User: The target is a bacterial mRNA interferase, with this sequence: MSIDPKRGEIWRIDLEPARGAEMKKTRPAVVISRDSIRHLPLRLVVPLTEMQPHFTAQSWKVLITPDANNGLTKLSAADASQVRGVDLSRFTSRIGKLPPATLDDIAAAIALIVDYKPNSILPSAQAR

The starting minibinder is: DLEILKKTRVYFKVEGKWYTVDANSLNENITLSIVEQGDNIWFVFKIIEPDNGRTIYVLVLYDKKTGEVSAYVMYIKNGRKELPDYLELELDED

A model of the two together, with the target as the first chain:
């Protein structure tokens, strides 16, 4: 299969087999990896899940509202804690695309959960 | 428009500033998305503040089966999701 998922696209991705708390099933996920790695047969993706009220307090969950461009039908959250590298064979169908501002929010959620601390960007007193 | 949204007002405080959001708050900087999923209806207000470009989300969740209404607020500061200093949901009891 000759597919070329690009950063910002939402694809349905087969996450099986999965273990424990790993997200399961075939579900929407957003490609977050830079397009410069497209020569590799893998992408970094962030799976989406149906929005739940308690996600509002979870700093690693990014709200995504369904619209005509993203192809989603449910109020959703991108779960940065489930970011993973996946082989191209896991991609089944493209359903939409996210705007740059939302991609920035997801990238920031990943940076937060991996504890990235840039000297020039974050206030010294605002670490979480 | 659903009657429950017209009876709903959300008060919250973000970084020292008080906000009120209800069905009459919509303008060029405050948009509403309505997403119905099974027995739940989400009302999602997206507020983009003109002075600083900050995004505030106000979510009102209506459970059609129980009649329960709840509210949640979060905002983005320096690329990070934060919670308000204060949040209150008011329902018109009439």
């Amino acid at each position: 299969m000759s597919i070329d998922p690009k950063r910002g696209e939402i694809w349905r991705i087969d996450l099986e087999p999965a273990r424990g708390a790993e997200m399961k099933k075939t579900r929407p996920a957003v490609v977050i990896s830079r397009d410069s790695i497209r020569h590799l047969p893998l992408r970094l993706v962030v799976p989406l899940t149906e929005m739940q009220p308690h996600f509002t307090a979870q700093s690693w969950k990014v709200l995504i509202t369904p619209d005509a461009n993203n192809g989603l039908t449910k109020l959703s959250a991108a779960d940065a804690s489930q970011v993973r590298g996946v082989d191209l064979s896991r991609f089944t169908s493209r359903i939409g695309k996210l705007p740059p501002a939302t991609l920035d929010d997801i990238a920031a959620a990943i940076a937060l959960i991996v504890d990235y601390k840039p000297n020039s960007i974050l206030p010294s007193a605002q670490a979480r | 428009d659903l009657e429950i949204l017209k009876k709903t007002r959300v008060y919250f405080k973000v970084e020292g500033k008080w906000y009120t959001v209800d069905a009459n708050s919509l303008n060029e900087n405050i948009t509403l998305s309505i997403v119905e999923q099974g027995d739940n209806i989400w009302f999602v207000f997206k507020i983009i503040e003109p002075d600083n470009g900050r995004t505030i989300y106000v979510l009102v969740l209506y459970d059609k089966k129980t009649g329960e209404v709840s509210a949640y607020v979060m905002y983005i500061k320096n690329g990070r999701k934060e919670l308000p200093d204060y949040l209150e949901l008011e329902l018109d009891e009439d």

Expert: Every structure and binding outcome here is computed rather than measured.

User: Evaluate the effect of T55I on the binder's predicted affinity for the target.

Expert: No discernible effect is predicted. Binder position 55, on strand 5, makes no steady contact with the target as either threonine or isoleucine. The starting design remains the parent, the best design so far and the basis of the next variant.

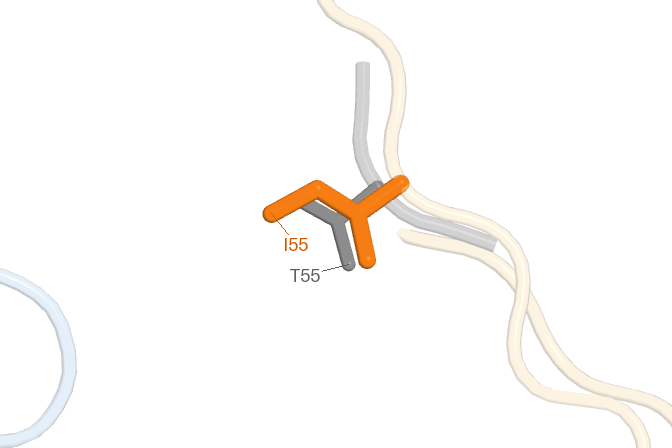
T55I is shown with the old side chain in gray and the new in orange; target residues, otherwise blue, are too distant to appear. The close-ups each come from a single predicted structure, whose polar contacts are dashed; a bond that most other predictions lack is treated as absent in the text.

User: Is the K81Q variant predicted to bind less well than the parent?

Expert: Yes, weaker binding is predicted. K81, on binder strand 7, hydrogen-bonds to the backbone of target F55, Q58 and K61 and rests against S59. Glutamine keeps these contacts except the bond to F55. Lysine's charged amino group can donate to several backbone carbonyls at once, and a neutral amide probably suits this site less well. K81 stays.

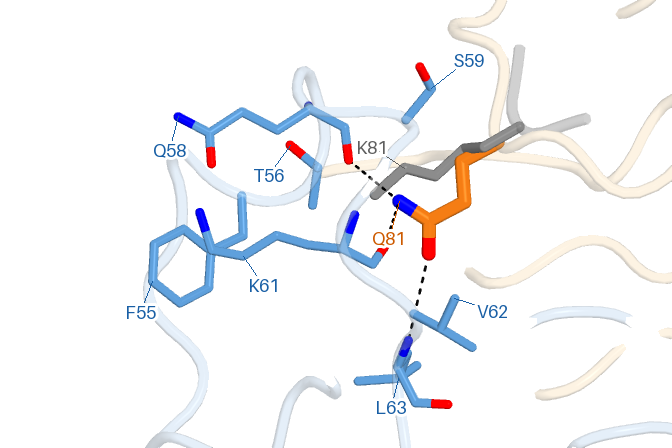
K81Q is shown among target residues including F55, Q58, S59 and K61.

User: Is Y72V/K77R expected to make this binder stickier to the target?

Expert: No, it is predicted to be about equally sticky. Both replacements are on binder strand 6. Valine touches target P53 and T56 as tyrosine does, suggesting that the ring is dispensable, while neither residue at 77 engages the target. Binder R80 also loses its contact with target L112. The parent is unchanged.

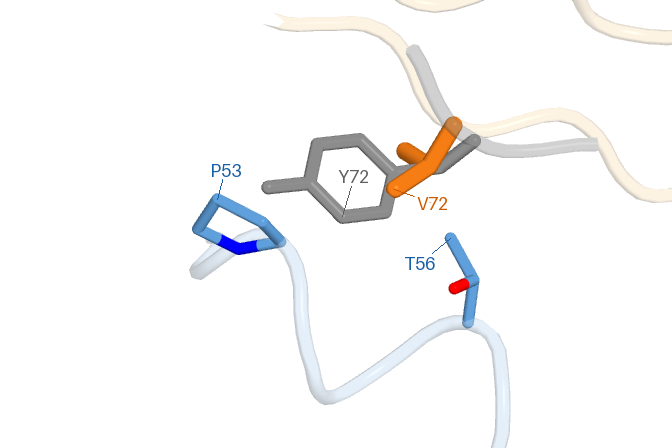
Y72V is shown beside target P53 and T56.

User: Does N52L give this binder better computed affinity than the parent has?

Expert: Yes, better affinity is predicted. This binder loop position has no lasting target contact before or after. Elsewhere, binder K81 gains packing against target Q58, and binder R80 leaves target L112. The effect may be indirect, but the contacts do not clearly explain it. The N52L variant becomes the parent.

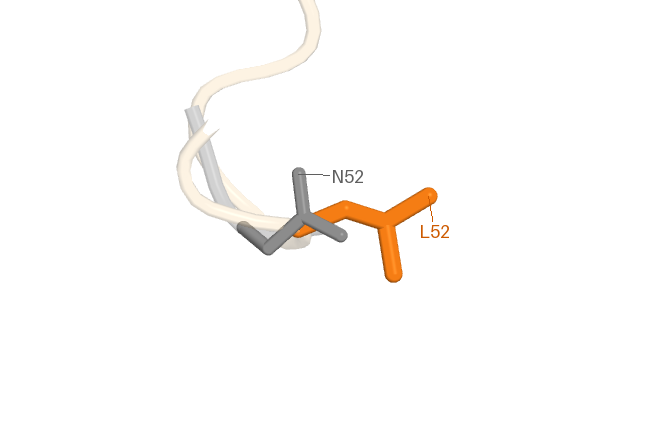
N52L is shown with no target residue near enough to draw.

User: Suppose someone swaps in W42R. Would that be an upgrade for predicted binding?

Expert: No, a large downgrade is predicted. W42, on binder strand 4, lies against target M51, P53 and L75, a nonpolar patch well suited to a broad indole ring. With arginine, the binder adopts a different pose, in which R42 hydrogen-bonds to the backbone of target T56, Q58 and K61 and touches L63. The tryptophan therefore seems to anchor the original arrangement, and it stays.

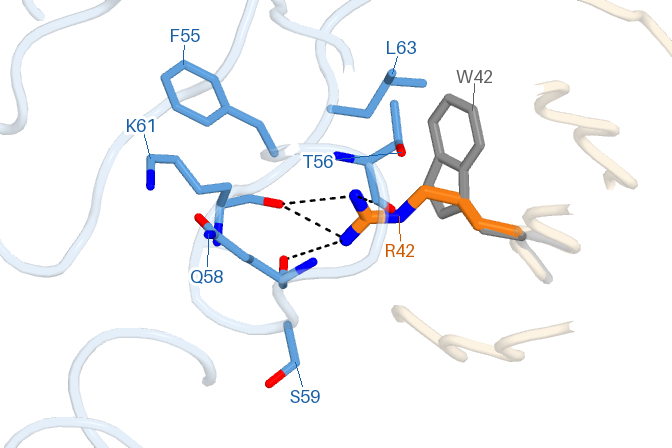
W42R is shown with the old binder overlaid on the new pose, near target T56, Q58, K61 and L63.

User: If K81E were adopted, would it be worth keeping for binding purposes?

Expert: No, predicted binding declines sharply. Glutamate still touches target S59 but loses the backbone hydrogen bonds to F55, Q58 and K61, along with the packing against Q58. Binder V35 also loses contact with target K74. A carboxylate cannot donate to carbonyl oxygens and tends to repel them. Together with K81Q, this suggests that the site favors a positively charged donor. The parent keeps its lysine.

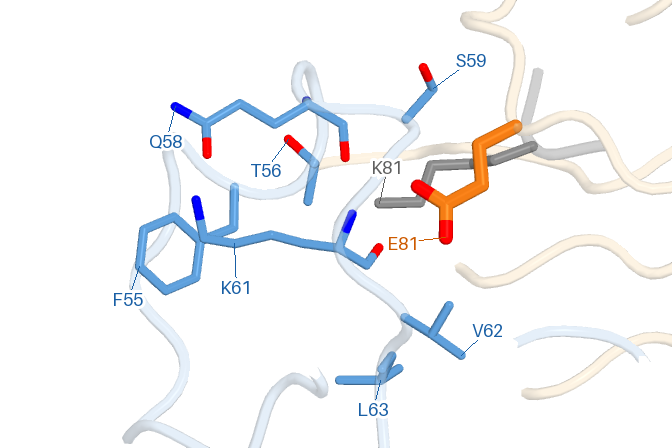
K81E is shown with nearby target residues, including F55, Q58, S59 and K61.

User: Evaluate the effect of M74F/G79H on modelled affinity for the target.

Expert: Predicted affinity increases. On binder strand 6, phenylalanine meets target T56 and L63 as methionine does, but offers a flatter, more rigid surface. In the nearby binder loop, G79 only grazes target D105 and A108, whereas H79 packs against D104 and hydrogen-bonds to D105. An imidazole donor is a plausible partner for this acidic stretch of helix, though the replacements arrive together and neither can take sole credit. Both enter the parent alongside N52L.

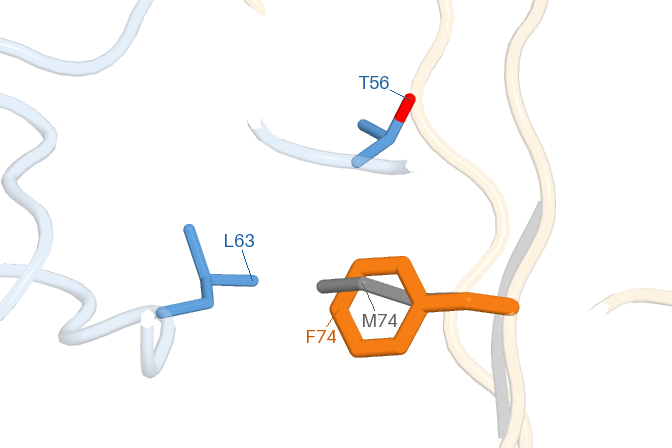
M74F is shown against target T56 and L63.

User: Is the F74H variant expected to bind less well than this parent?

Expert: No, comparable binding is expected. Histidine retains the contact with target L63 but loses T56. Meanwhile binder L59 settles against target L63, and binder K81 gains packing and a backbone hydrogen bond with target T56, which may compensate. Position 74 apparently tolerates a more polar ring, but the parent retains F74.

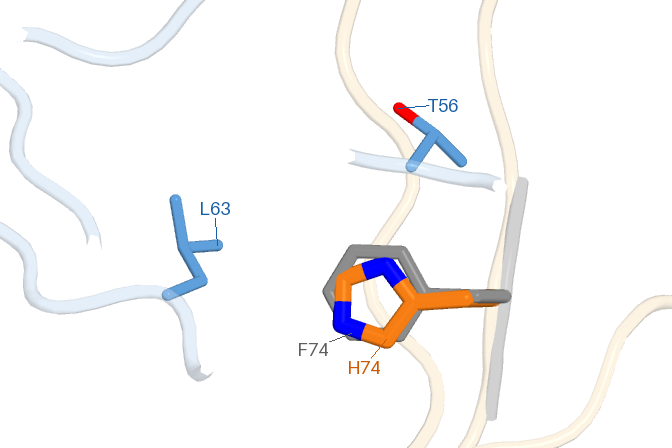
F74H is shown next to target T56 and L63.

User: Is S33T/I41T predicted to make the binder stickier?

Expert: No, it is modelled as about equally sticky. On binder strand 3, S33 just brushes target T65, and threonine, with its extra methyl group, makes fuller contact. Binder position 41, on strand 4, has no steady target contact either way. The added packing brings no evident gain in this pair, and neither replacement is kept.

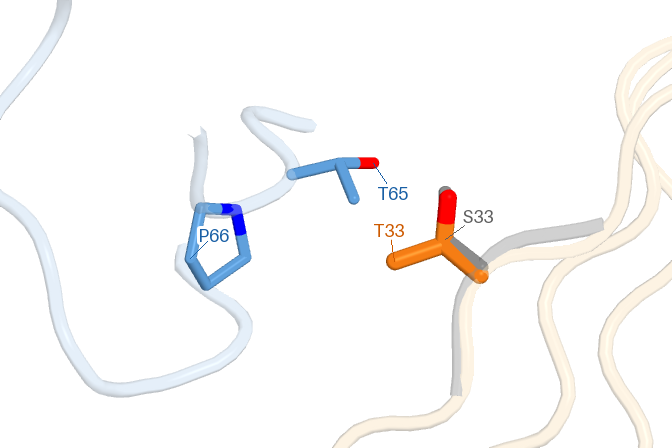
S33T is shown near target T65 and P66.

User: Does R9K give better computed affinity than the parent has?

Expert: No, predicted affinity is about equal. This replacement on binder strand 1 preserves the positive charge, and neither side chain holds a contact with the target. R9 remains.

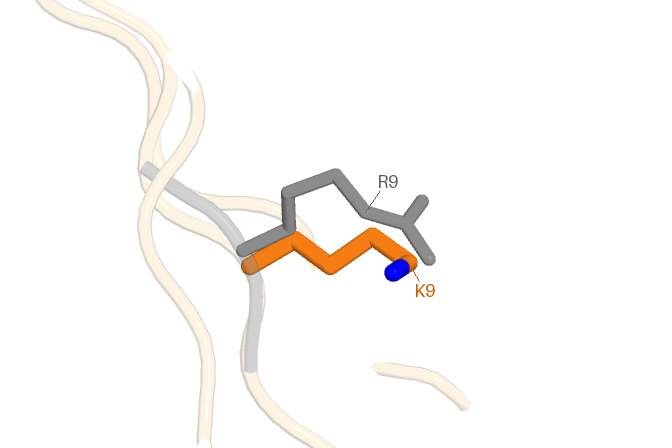
R9K is shown with no target residue in drawing range.

User: Suppose D22T is swapped in. Is that an upgrade for modelled binding?

Expert: No, the prediction is more of a wash. It removes a negative charge from a binder loop, but neither aspartate nor threonine engages the target there. The parent stays as it is.

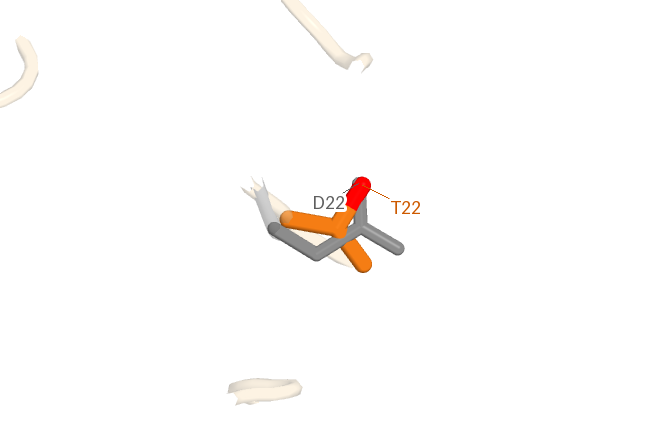
D22T is shown without target residues, as none lies close enough.

User: If Y72M were adopted, would it be worth keeping for binding?

Expert: Not especially; computed binding barely changes. Methionine takes over tyrosine's contacts with target P53 and T56, and binder L61 also comes to touch P53. As with valine earlier, nonpolar packing appears sufficient here without a ring or hydroxyl. Y72 is retained.

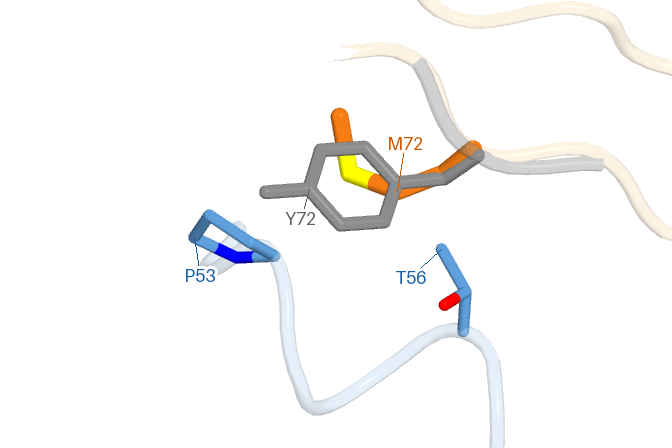
Y72M is shown alongside target P53 and T56.

User: Evaluate the effect of A23D/I30T on computed affinity.

Expert: The predictions show no discernible effect. Binder position 23 is in a loop and position 30 is on strand 3. Both become more polar, but neither makes steady target contact before or after. The pair is not carried forward.

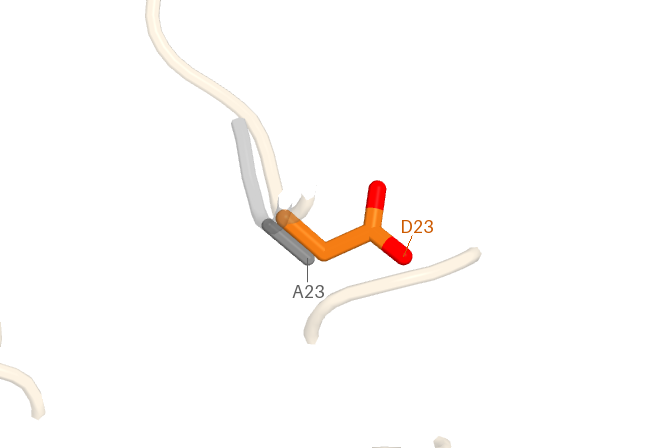
A23D is shown with no target residue close enough to include.

User: Would the Y57F variant be expected to bind less well than the parent?

Expert: No, comparable binding is predicted. On binder strand 5, either ring rests against target L63. Leucine's side chain offers no hydrogen-bond partner, so the tyrosine hydroxyl probably adds little to that contact. The parent keeps Y57.

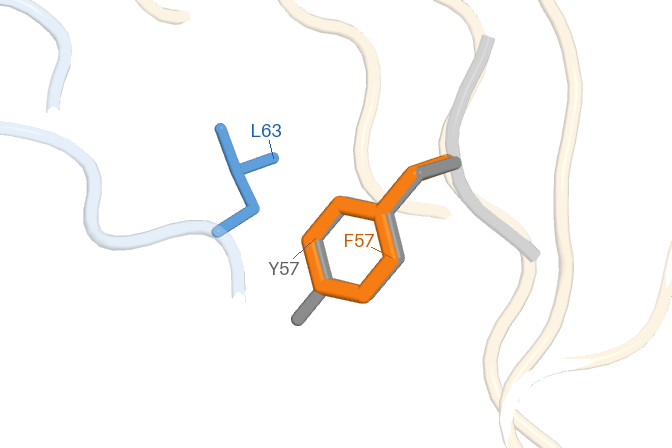
Y57F is shown beside target L63.

User: Is S33T/L89Y expected to make this binder stickier to the target?

Expert: No, about equally sticky is the prediction. Binder T33 again turns a glancing contact with target T65 into firmer packing, while position 89, on binder strand 8, holds no target contact as leucine or tyrosine. Both variants containing S33T thus come out level, suggesting that this contact matters little. The parent is unchanged.

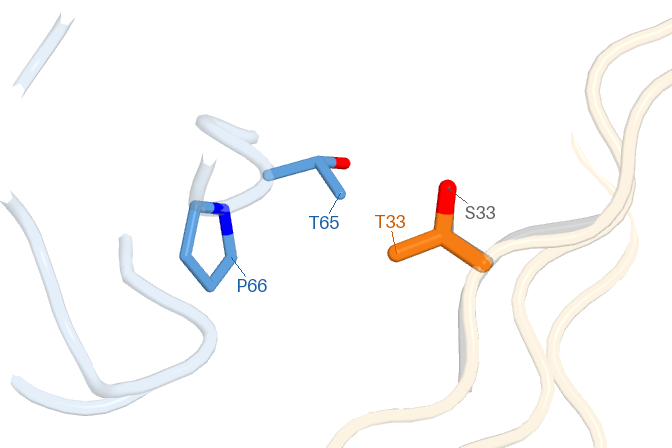
S33T is shown in this variant with target T65 and P66.

User: Does Q37E/L59G give the binder better modelled affinity than the parent has?

Expert: No, far poorer affinity is predicted. Q37, on binder strand 3, hydrogen-bonds to target E50 and the backbone of L75, and packs against K74 and L75. Glutamate keeps the backbone bond and the K74 contact, but loses the L75 packing and trades the E50 bond for a close approach of two negative charges.

On binder strand 5, L59 lightly touches target M51, T56 and L63, and glycine gives that up. Binder W42 also loses target M51, while binder L61 gains target P53. Charge repulsion is a plausible cause, but glycine can also destabilize a strand, and this variant cannot separate the two. Neither replacement is kept.

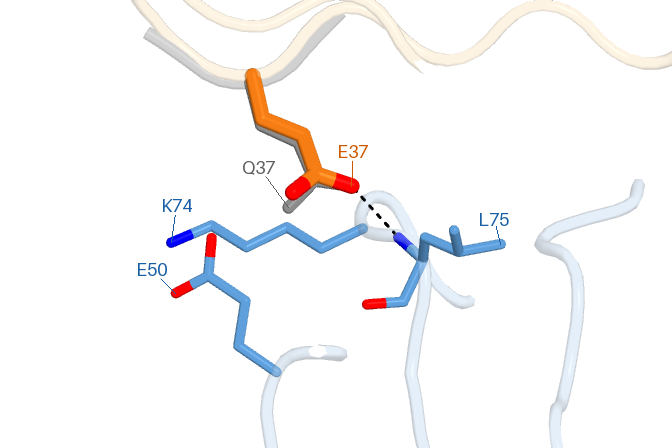
Q37E is shown with target E50, K74 and L75.

User: Which design is best overall?

Expert: The N52L/M74F/G79H design, which has a confidently modelled interface and is predicted to bind far better than the start. Its sequence is: DLEILKKTRVYFKVEGKWYTVDANSLNENITLSIVEQGDNIWFVFKIIEPDLGRTIYVLVLYDKKTGEVSAYVFYIKNHRKELPDYLELELDED

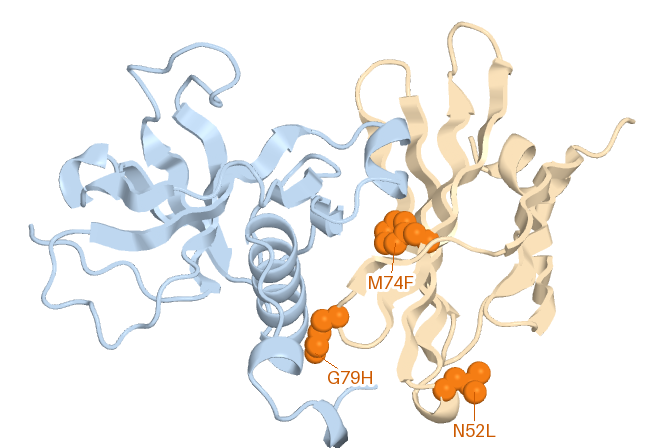
The final complex is shown with the target in pale blue, the binder in pale orange and the side chains changed by N52L/M74F/G79H as orange spheres.

User: What does this target want from a binder?

Expert: The predictions favor a sheet that combines nonpolar packing with well-placed hydrogen-bond donors. The clearest preferences are tryptophan at binder position 42, against target M51, P53 and L75, and lysine at 81, bonding to the backbone of target F55, Q58 and K61. A neutral amide at binder 37, facing target E50, also appears favored, though that evidence comes from a paired replacement.

Predicted binding benefits from leucine at binder 52, for unclear reasons, and from binder F74 and H79 together, the first against target T56 and L63 and the second reaching D104 and D105. Binder V35, V44 and L83 supply further packing, but their preferences are untested. There is latitude at binder 57 for tyrosine or phenylalanine, at 72 for tyrosine, methionine or valine, and at 74 for histidine.

The predictions argue against arginine at 42, against glutamine and especially glutamate at 81, and against combining an acid at 37 with glycine at 59.